# Fitting a minibinder to a sigma-70 region 2 domain

A binder for this site has to satisfy two kinds of chemistry at once. Leucine and isoleucine side chains offer a greasy surface, but close by stand arginines and lysines whose charges need water or a polar partner. The challenge is to cover the first without stranding the second.

The target is an RNA polymerase sigma-70 region 2 domain-containing protein from Lachnospiraceae, and the binder is a 74-residue miniprotein that meets it with two helices and the loop between them. All structures and binding changes here are computed predictions, not observations.

Target sequence: MEDQKIIALYFQRAETAITESKNKYSRLLLSISYGILKIMADAEECENDTYLKTWNAIPPKQPENLQAFLSKIVRNLSLDRYDSLHAEKRGGGEVPVVLEELSEVLPDKGAIPGESN

Starting binder: QRYEGVKLDAEERRQFRRLMKDFMARFNAIFDAVPPEADDLPPEQNRQLDELSEEFDRGRDRIYDQAEERQRRQ

The two are predicted to dock like this:
């Protein structure tokens, strides 16, 4: 679906706006968030929060590029979560990397493999 | 379900890691150059993001096509 049609669905308050956004952009948004967080469960939460923020921002915002708009939101949410996780681990703990299991989920949903070691 | 059941071997996982590293470096460079309050990217950054996203998709597909072919031969 063309981006301007998806944006029109947000203005109409049609929940299919979220479905169409997921169909088109979930793989990209998960890639961005996973690239920052390295934890698929957290990346999925940031993706979902991205659609919620978009739902609350459109209207009245009218992005000229929906891909860029969504990408900015997911990046900011992922960076905020990264900072929160690392502030809580002052004792030197590192964010667990559970990548091998998730690297096997590569259907059209855009699961992103990482370093298995 | 394009690549359902396809698993990357060790070399293919290394290739994917390099793809992700390049993607994230270029993605962050695009957004680091934009004011935090801006709702829209300038036209050049929009073009760069569109190109980067397409390059990433092609690179991912190439790696998984390679892995799918390898699995089929074995």

Each step applies one or more swaps to the running best and is compared with it.

## Step 1: L8I/R17S/D39A

The binder's Leu8 and Arg17 make no lasting contact with the target, while Asp39, in the connecting loop, forms a salt bridge with the target's Lys61. The variant's predicted grip loosens, and the starting design stays. Ala39 only grazes the target's Lys72, and the binder shifts. The lost charge pair is the likeliest cause, though the other swaps may contribute.

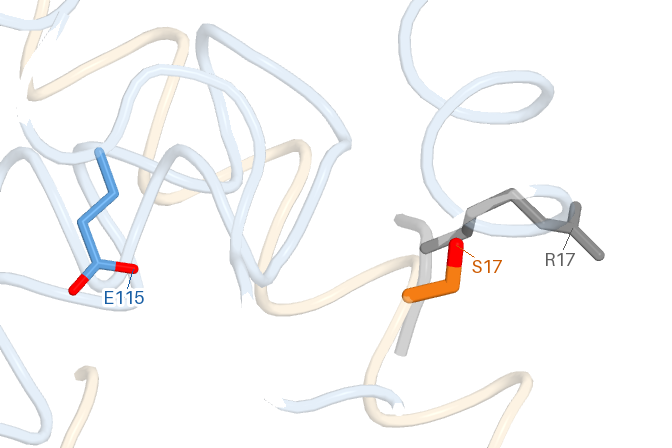
R17S near the target's Glu115, with the old side chain in gray, the new one in orange and target residues in blue. Here and below, any dashes link polar atoms that lie close in one sampled model; the description keeps to bonds found in a majority of the models.

## Step 2: F23H/D40P/L41A

Phe23, on the binder's first helix, lies against the target's Leu28 and Ile32. In the loop, Asp40 hydrogen-bonds to the backbone of the target's Glu64, and Leu41 touches its Ala68. Modelled with the target, this variant seems a far weaker binder and is dropped. It cannot be placed reliably. A polar histidine, a rigid proline and a short alanine could each disrupt the fit.

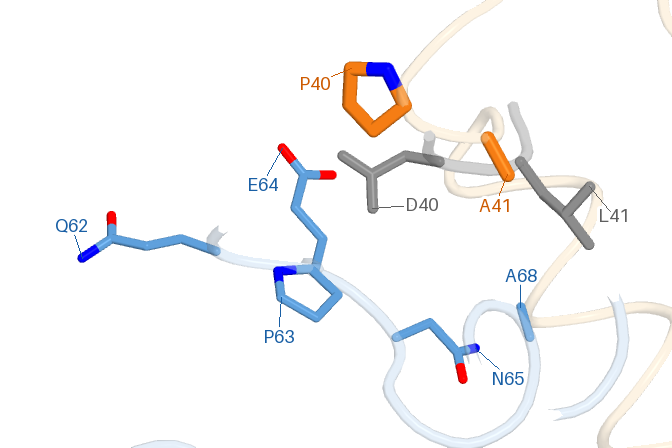
D40P and L41A, laid onto the earlier pose, beside the target's Gln62 to Asn65 and Ala68.

## Step 3: F16L/F27Y

On the binder's first helix, Phe16 has no stable target contact, whereas Phe27 nestles among the target's Ile32, Ser71 and Arg75. Predicted affinity falls sharply, so neither swap is kept. No convincing docked arrangement emerges. Tyrosine's hydroxyl may be hard to accommodate here, or Leu16 may unsettle the binder's own fold.

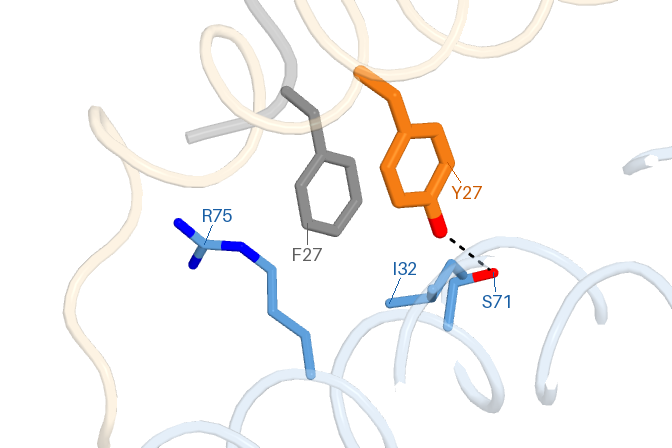
F27Y among the target's Ile32, Ser71 and Arg75.

## Step 4: K7R/N28H

The binder's Lys7 sits off the interface, and Asn28, on the first helix, hydrogen-bonds to the target's Arg75. Following these swaps, the binder is expected to bind more strongly, and it becomes the running best. His28 keeps the hydrogen bond and also rests against the target's Ile36 and Arg75. A flat, polar ring plausibly suits this border between grease and charge. Arg7 makes no contact, although its share is not tested separately.

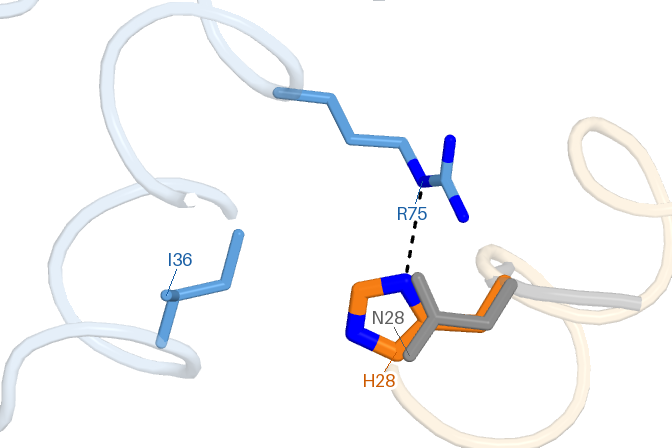
N28H with the target's Ile36 and Arg75.

## Step 5: M24F/F31I/D32M

All three swaps fall on the binder's first helix. Met24 covers the target's Ile32, Gly35 and Ile36, Phe31 meets Ser71, Lys72 and Arg75, and Asp32 pairs with Arg75's charge. Together the swaps make predicted binding much worse, and they are discarded. The model finds no dependable placement. Met32 cannot form the salt bridge, and a stiff ring may fit poorly where flexible Met24 lay, but the causes cannot be separated.

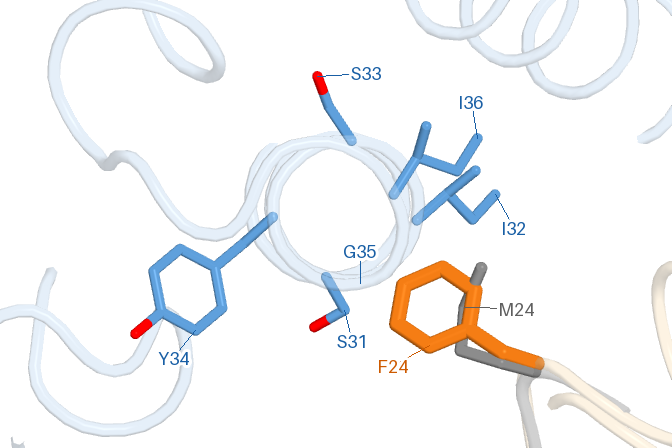
M24F, laid onto the earlier pose, against the target's Ser31 to Ile36.

## Step 6: Q1N/L49F/S53V

The binder's Gln1 is free of the target. On the second helix, Leu49 touches the target's Gln67 and Ala68, and Ser53 hydrogen-bonds to Gln67. With these swaps, the binder is predicted to outbind the running best, and it takes over.

Phe49 extends its reach to the target's Ser71, while Val53 trades the hydrogen bond for contact with Leu28 and Gln67. The binder resettles: its Pro35 backbone bonds to the target's Lys72, its Asp39 meets Phe69, and its Phe31 leaves Ser71. Better nonpolar coverage probably explains the gain, though no single swap can claim it.

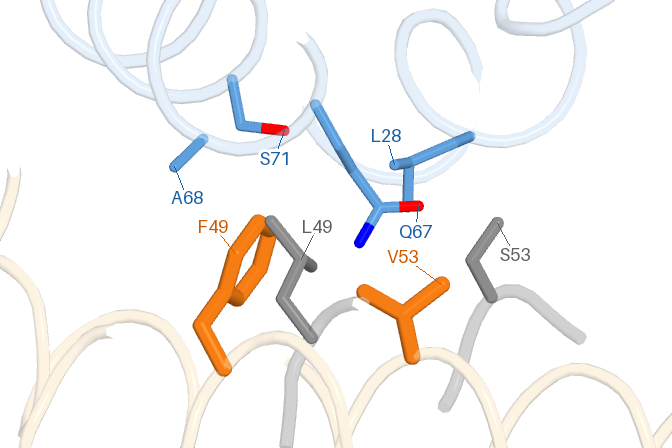
L49F and S53V with the target's Leu28, Gln67, Ala68 and Ser71.

## Step 7: G5A/F16W/F31I

The binder's Gly5 makes no contact. In the current model, its Phe16 touches the target's Leu102 and Val105, and its Phe31 touches Ala68, Lys72 and Arg75. The computed grip neither tightens nor loosens, so the running best stands. Trp16 moves to the target's Ile112, Ile31 retains only Arg75, and the binder's Tyr3 finds Arg27 and Gly110. Gains may offset losses. Ile31 is tolerated here, which suggests it was not the sole trouble in step 5.

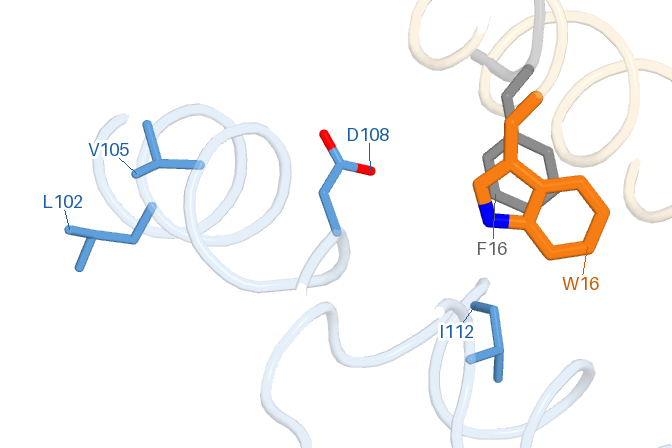
F16W with the target's Leu102, Val105, Asp108 and Ile112.

## Step 8: R60Y

Arg60, on the binder's second helix, touches the target's Leu106 and Arg27, putting two positive charges close together. The R60Y variant looks a stronger binder in the model and becomes the running best. Tyr60 still lies against Arg27, and as the pose adjusts, the binder's Asp57 and Asp61 both form salt bridges to that arginine. This swap comes alone, so it earns the credit. A neutral ring likely preserves the packing while removing the repulsion.

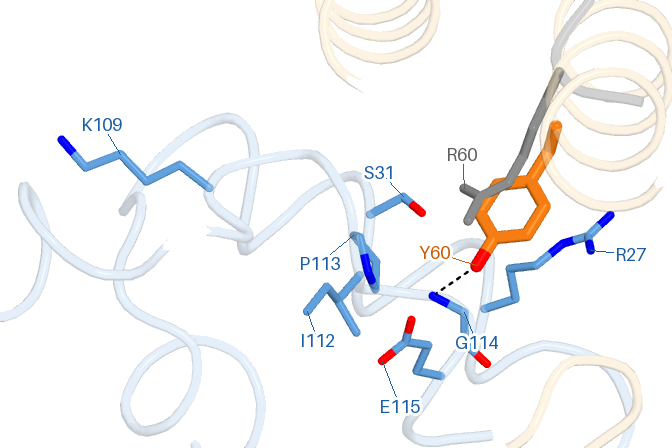
R60Y with the target's Arg27, Ser31, Lys109 and Ile112 to Glu115.

## Step 9: F27L

The binder's Phe27 spans the target's Ile32, Ser71 and Arg75. After F27L, predicted affinity is essentially unchanged, and the swap is not adopted. Leu27 holds only Ile32. The binder shifts, its Phe31 trading the target's Ala68 for Ser71, its Asp40 leaving Pro63 and its Asp50 losing a hydrogen bond to Gln67. A smaller hydrophobe apparently suffices.

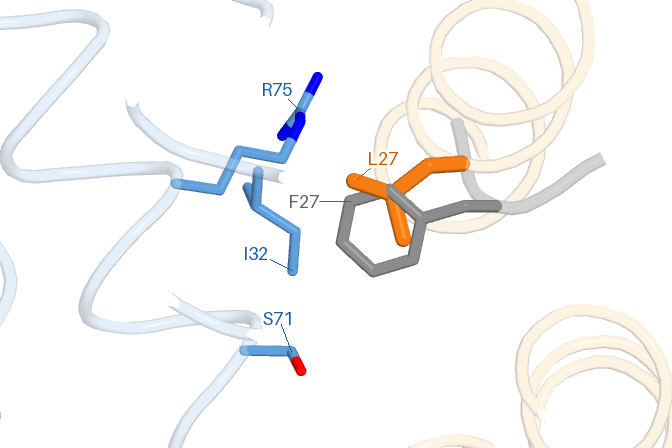
F27L with the target's Ile32, Ser71 and Arg75.

## Step 10: F27W/L41E

Phe27 changes again, now with the binder's Leu41, which leans on the target's Ala68. Following this pair, the binder is predicted to bind far more weakly, and the running best stays. Trp27 keeps the phenylalanine's three partners, but Glu41 merely brushes the target's Asn65, Phe69 and Lys72. The binder's His28 loses Ile36, its Phe31 loses Ala68, and its Pro35 no longer bonds to Lys72. The bulky indole may lever the helix away, or glutamate may spoil a nonpolar contact.

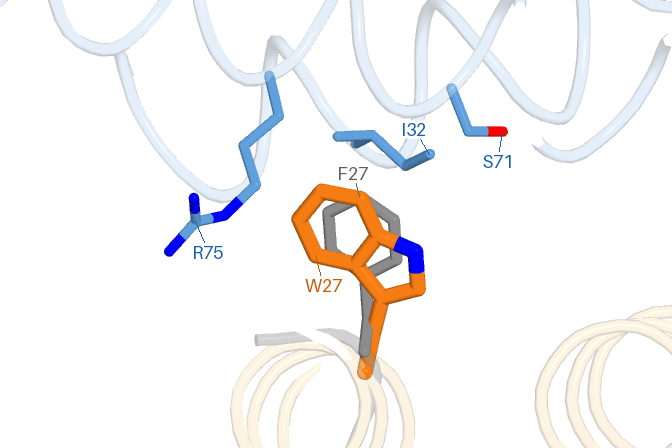
F27W with the target's Ile32, Ser71 and Arg75.

## Step 11: A38T

Ala38, in the binder's loop, hydrogen-bonds through its backbone to the target's Lys72. A38T makes no real difference to modelled binding and is left out. Thr38 keeps the bond, as one would expect when the side chain takes no part in it. Nearby, the binder's Asp39 and Asp40 slip off the target's Phe69 and Pro63, respectively.

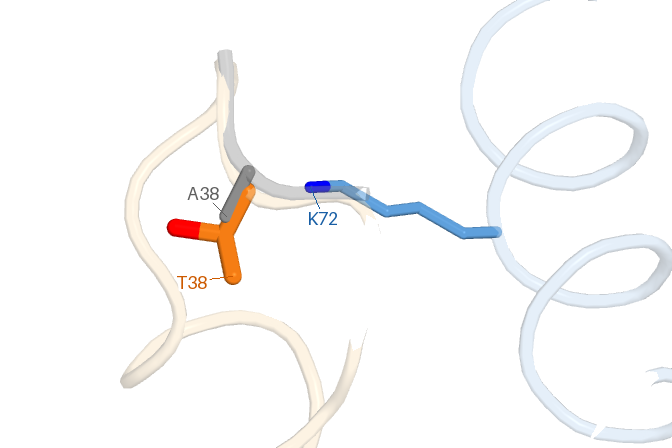
A38T beside the target's Lys72.

## Step 12: N46Q

Asn46, on the binder's second helix, touches and hydrogen-bonds to the target's Asn65. With N46Q, the binder is expected to track the running best closely, so Asn46 stays. The longer Gln46 keeps the contact without the bond. The binder's Asp50 also loses its bonds to the target's Asn65 and Gln67, while its Tyr60 gains Ile112. These hydrogen bonds may be worth little because water can replace them.

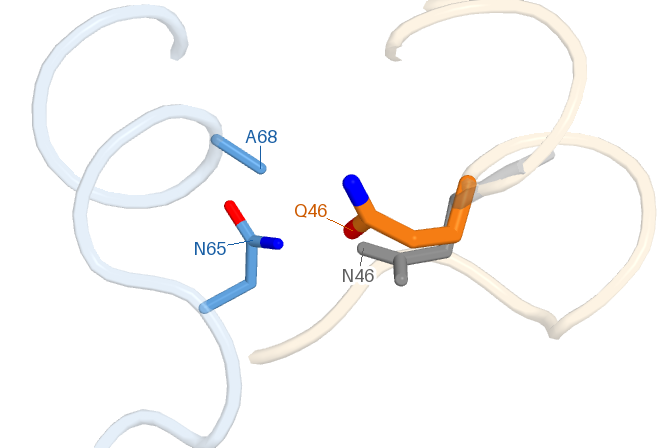
N46Q with the target's Asn65 and Ala68.

## Step 13: F31E/D40M/F49V

The binder's Phe31 and Phe49 both touch the target's Ala68, with the first also covering Lys72 and Arg75, and the second Gln67 and Ser71. Its Asp40 lies along Pro63 and Glu64. The predicted grip loosens greatly, and the swaps are dropped. No trustworthy complex results. Removing two rings at once probably hollows out the interface, and Glu31's charge does not rescue it despite the basic residues nearby.

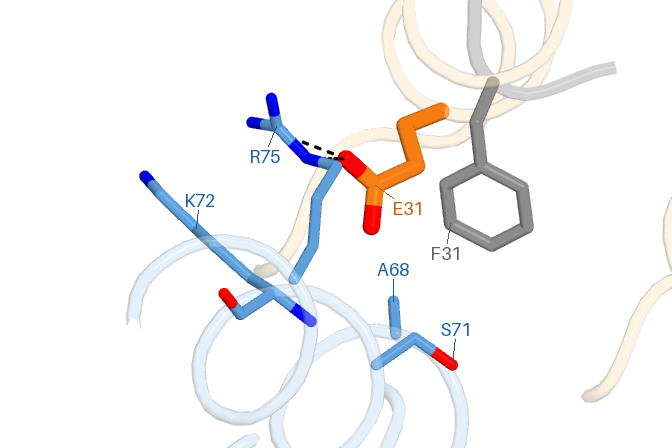
F31E with the target's Ala68, Ser71, Lys72 and Arg75.

## Step 14: P36D/D40R

In the binder's loop, the Pro36 backbone bonds to the target's Lys72. Asp40 touches Pro63 and bonds to Glu64's backbone, close to that residue's negative charge. In the model, this variant seems no different as a binder and is not kept. Asp36 preserves the backbone bond, Arg40 scarcely reaches Glu64, and the binder's Asp39 leaves Phe69. Relief from repulsion may simply cancel the lost contacts.

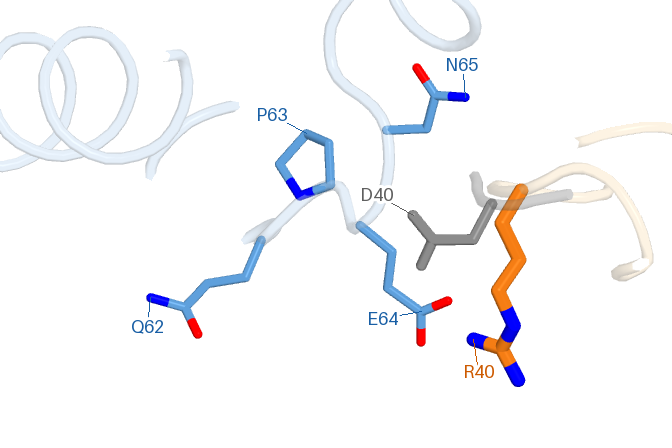
D40R beside the target's Gln62 to Asn65.

## Step 15: F27I

A branched side chain now replaces the binder's Phe27 against the target's Ile32, Ser71 and Arg75. Computed affinity holds about level, and Phe27 remains. Ile27 only skims Ile32 and Arg75, while the binder's Phe31 again moves from Ala68 to Ser71. As with leucine, that neighboring ring may take up the slack.

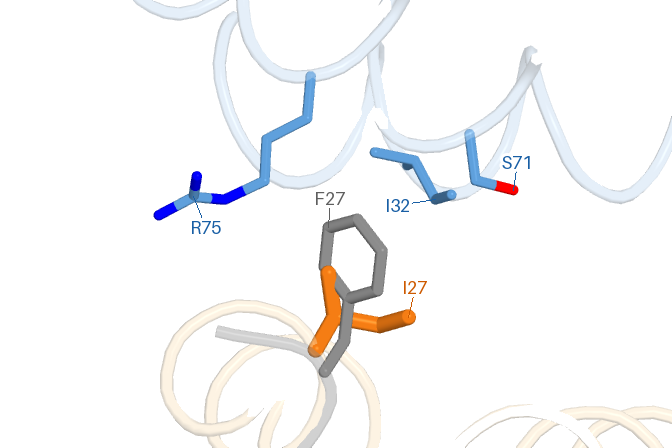
F27I with the target's Ile32, Ser71 and Arg75.

## Step 16: V6I

Val6, in the binder's N-terminal loop, has no regular partner on the target. Following V6I, the binder is predicted to bind about as strongly as before, and the swap is set aside. Ile6 glances off the target's Pro113, and the binder's Arg17 picks up Glu104. Such peripheral contacts seem to add little.

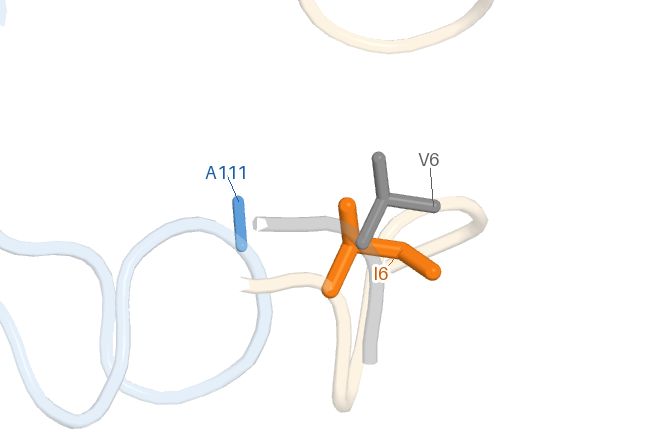
V6I near the target's Ala111.

## Step 17: V6L/F31M

The binder's noncontacting Val6 changes along with Phe31, which rests on the target's Ala68, Lys72 and Arg75. The pair leaves predicted binding about the same and is not adopted. Leu6 makes no contact, and the binder's Asn1 gains a hydrogen bond to the target's Asp108. Met31 keeps Lys72 and Arg75, suggesting that a flexible hydrophobe can cover their long carbon chains much as a ring does.

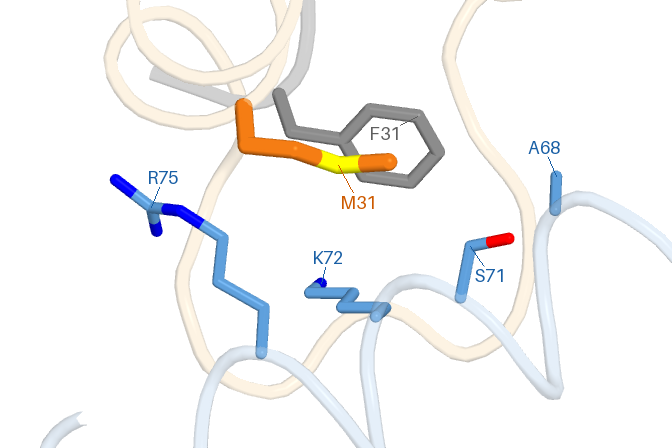
F31M with the target's Ala68, Ser71, Lys72 and Arg75.

## What this target wants

The overall best is the design from step 8, carrying Q1N/K7R/N28H/L49F/S53V/R60Y. It is predicted to bind far better than the starting design, with a confidently modelled interface.

Final binder: NRYEGVRLDAEERRQFRRLMKDFMARFHAIFDAVPPEADDLPPEQNRQFDELVEEFDRGYDRIYDQAEERQRRQ

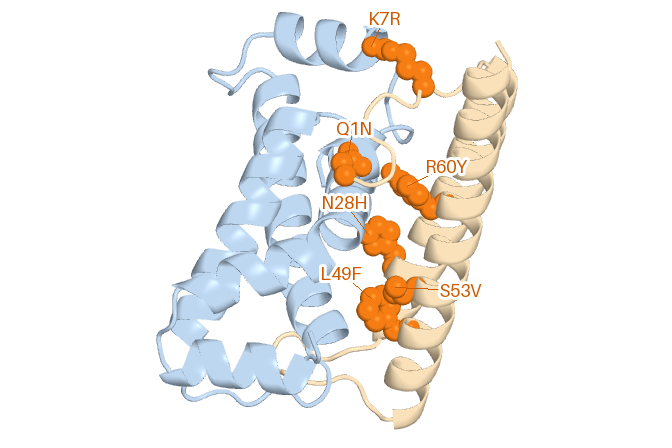
The final complex, with the target in pale blue, the binder in pale orange and side chains that differ from the start as orange spheres.

The predictions favor a nonpolar center. The binder's Phe23, Met24 and Phe27 cover the target's Leu28, Ile32 and Ile36, while its Phe31, Leu41, Phe49 and Val53 line the stretch from Gln67 to Arg75. Position 27 accepts phenylalanine, leucine or isoleucine, and position 31 appears to accept isoleucine or methionine too.

Around that center, they favor partners for the target's positive charges: His28 and Asp32 for Arg75, Asp39 for Lys61, and the loop's backbone for Lys72. At the target's Arg27, they favor neutral Tyr60 supported by Asp57 and Asp61. Binder positions 6, 36, 38, 40 and 46 look more forgiving.

The clearest thing to avoid is a positive charge facing Arg27. The models also caution against tyrosine or tryptophan at position 27, polar or charged residues at 23, 31 and 41, shrinking Phe49, and removing the salt bridges at 32 and 39. Those warnings are less certain, because each comes from swaps made in combination.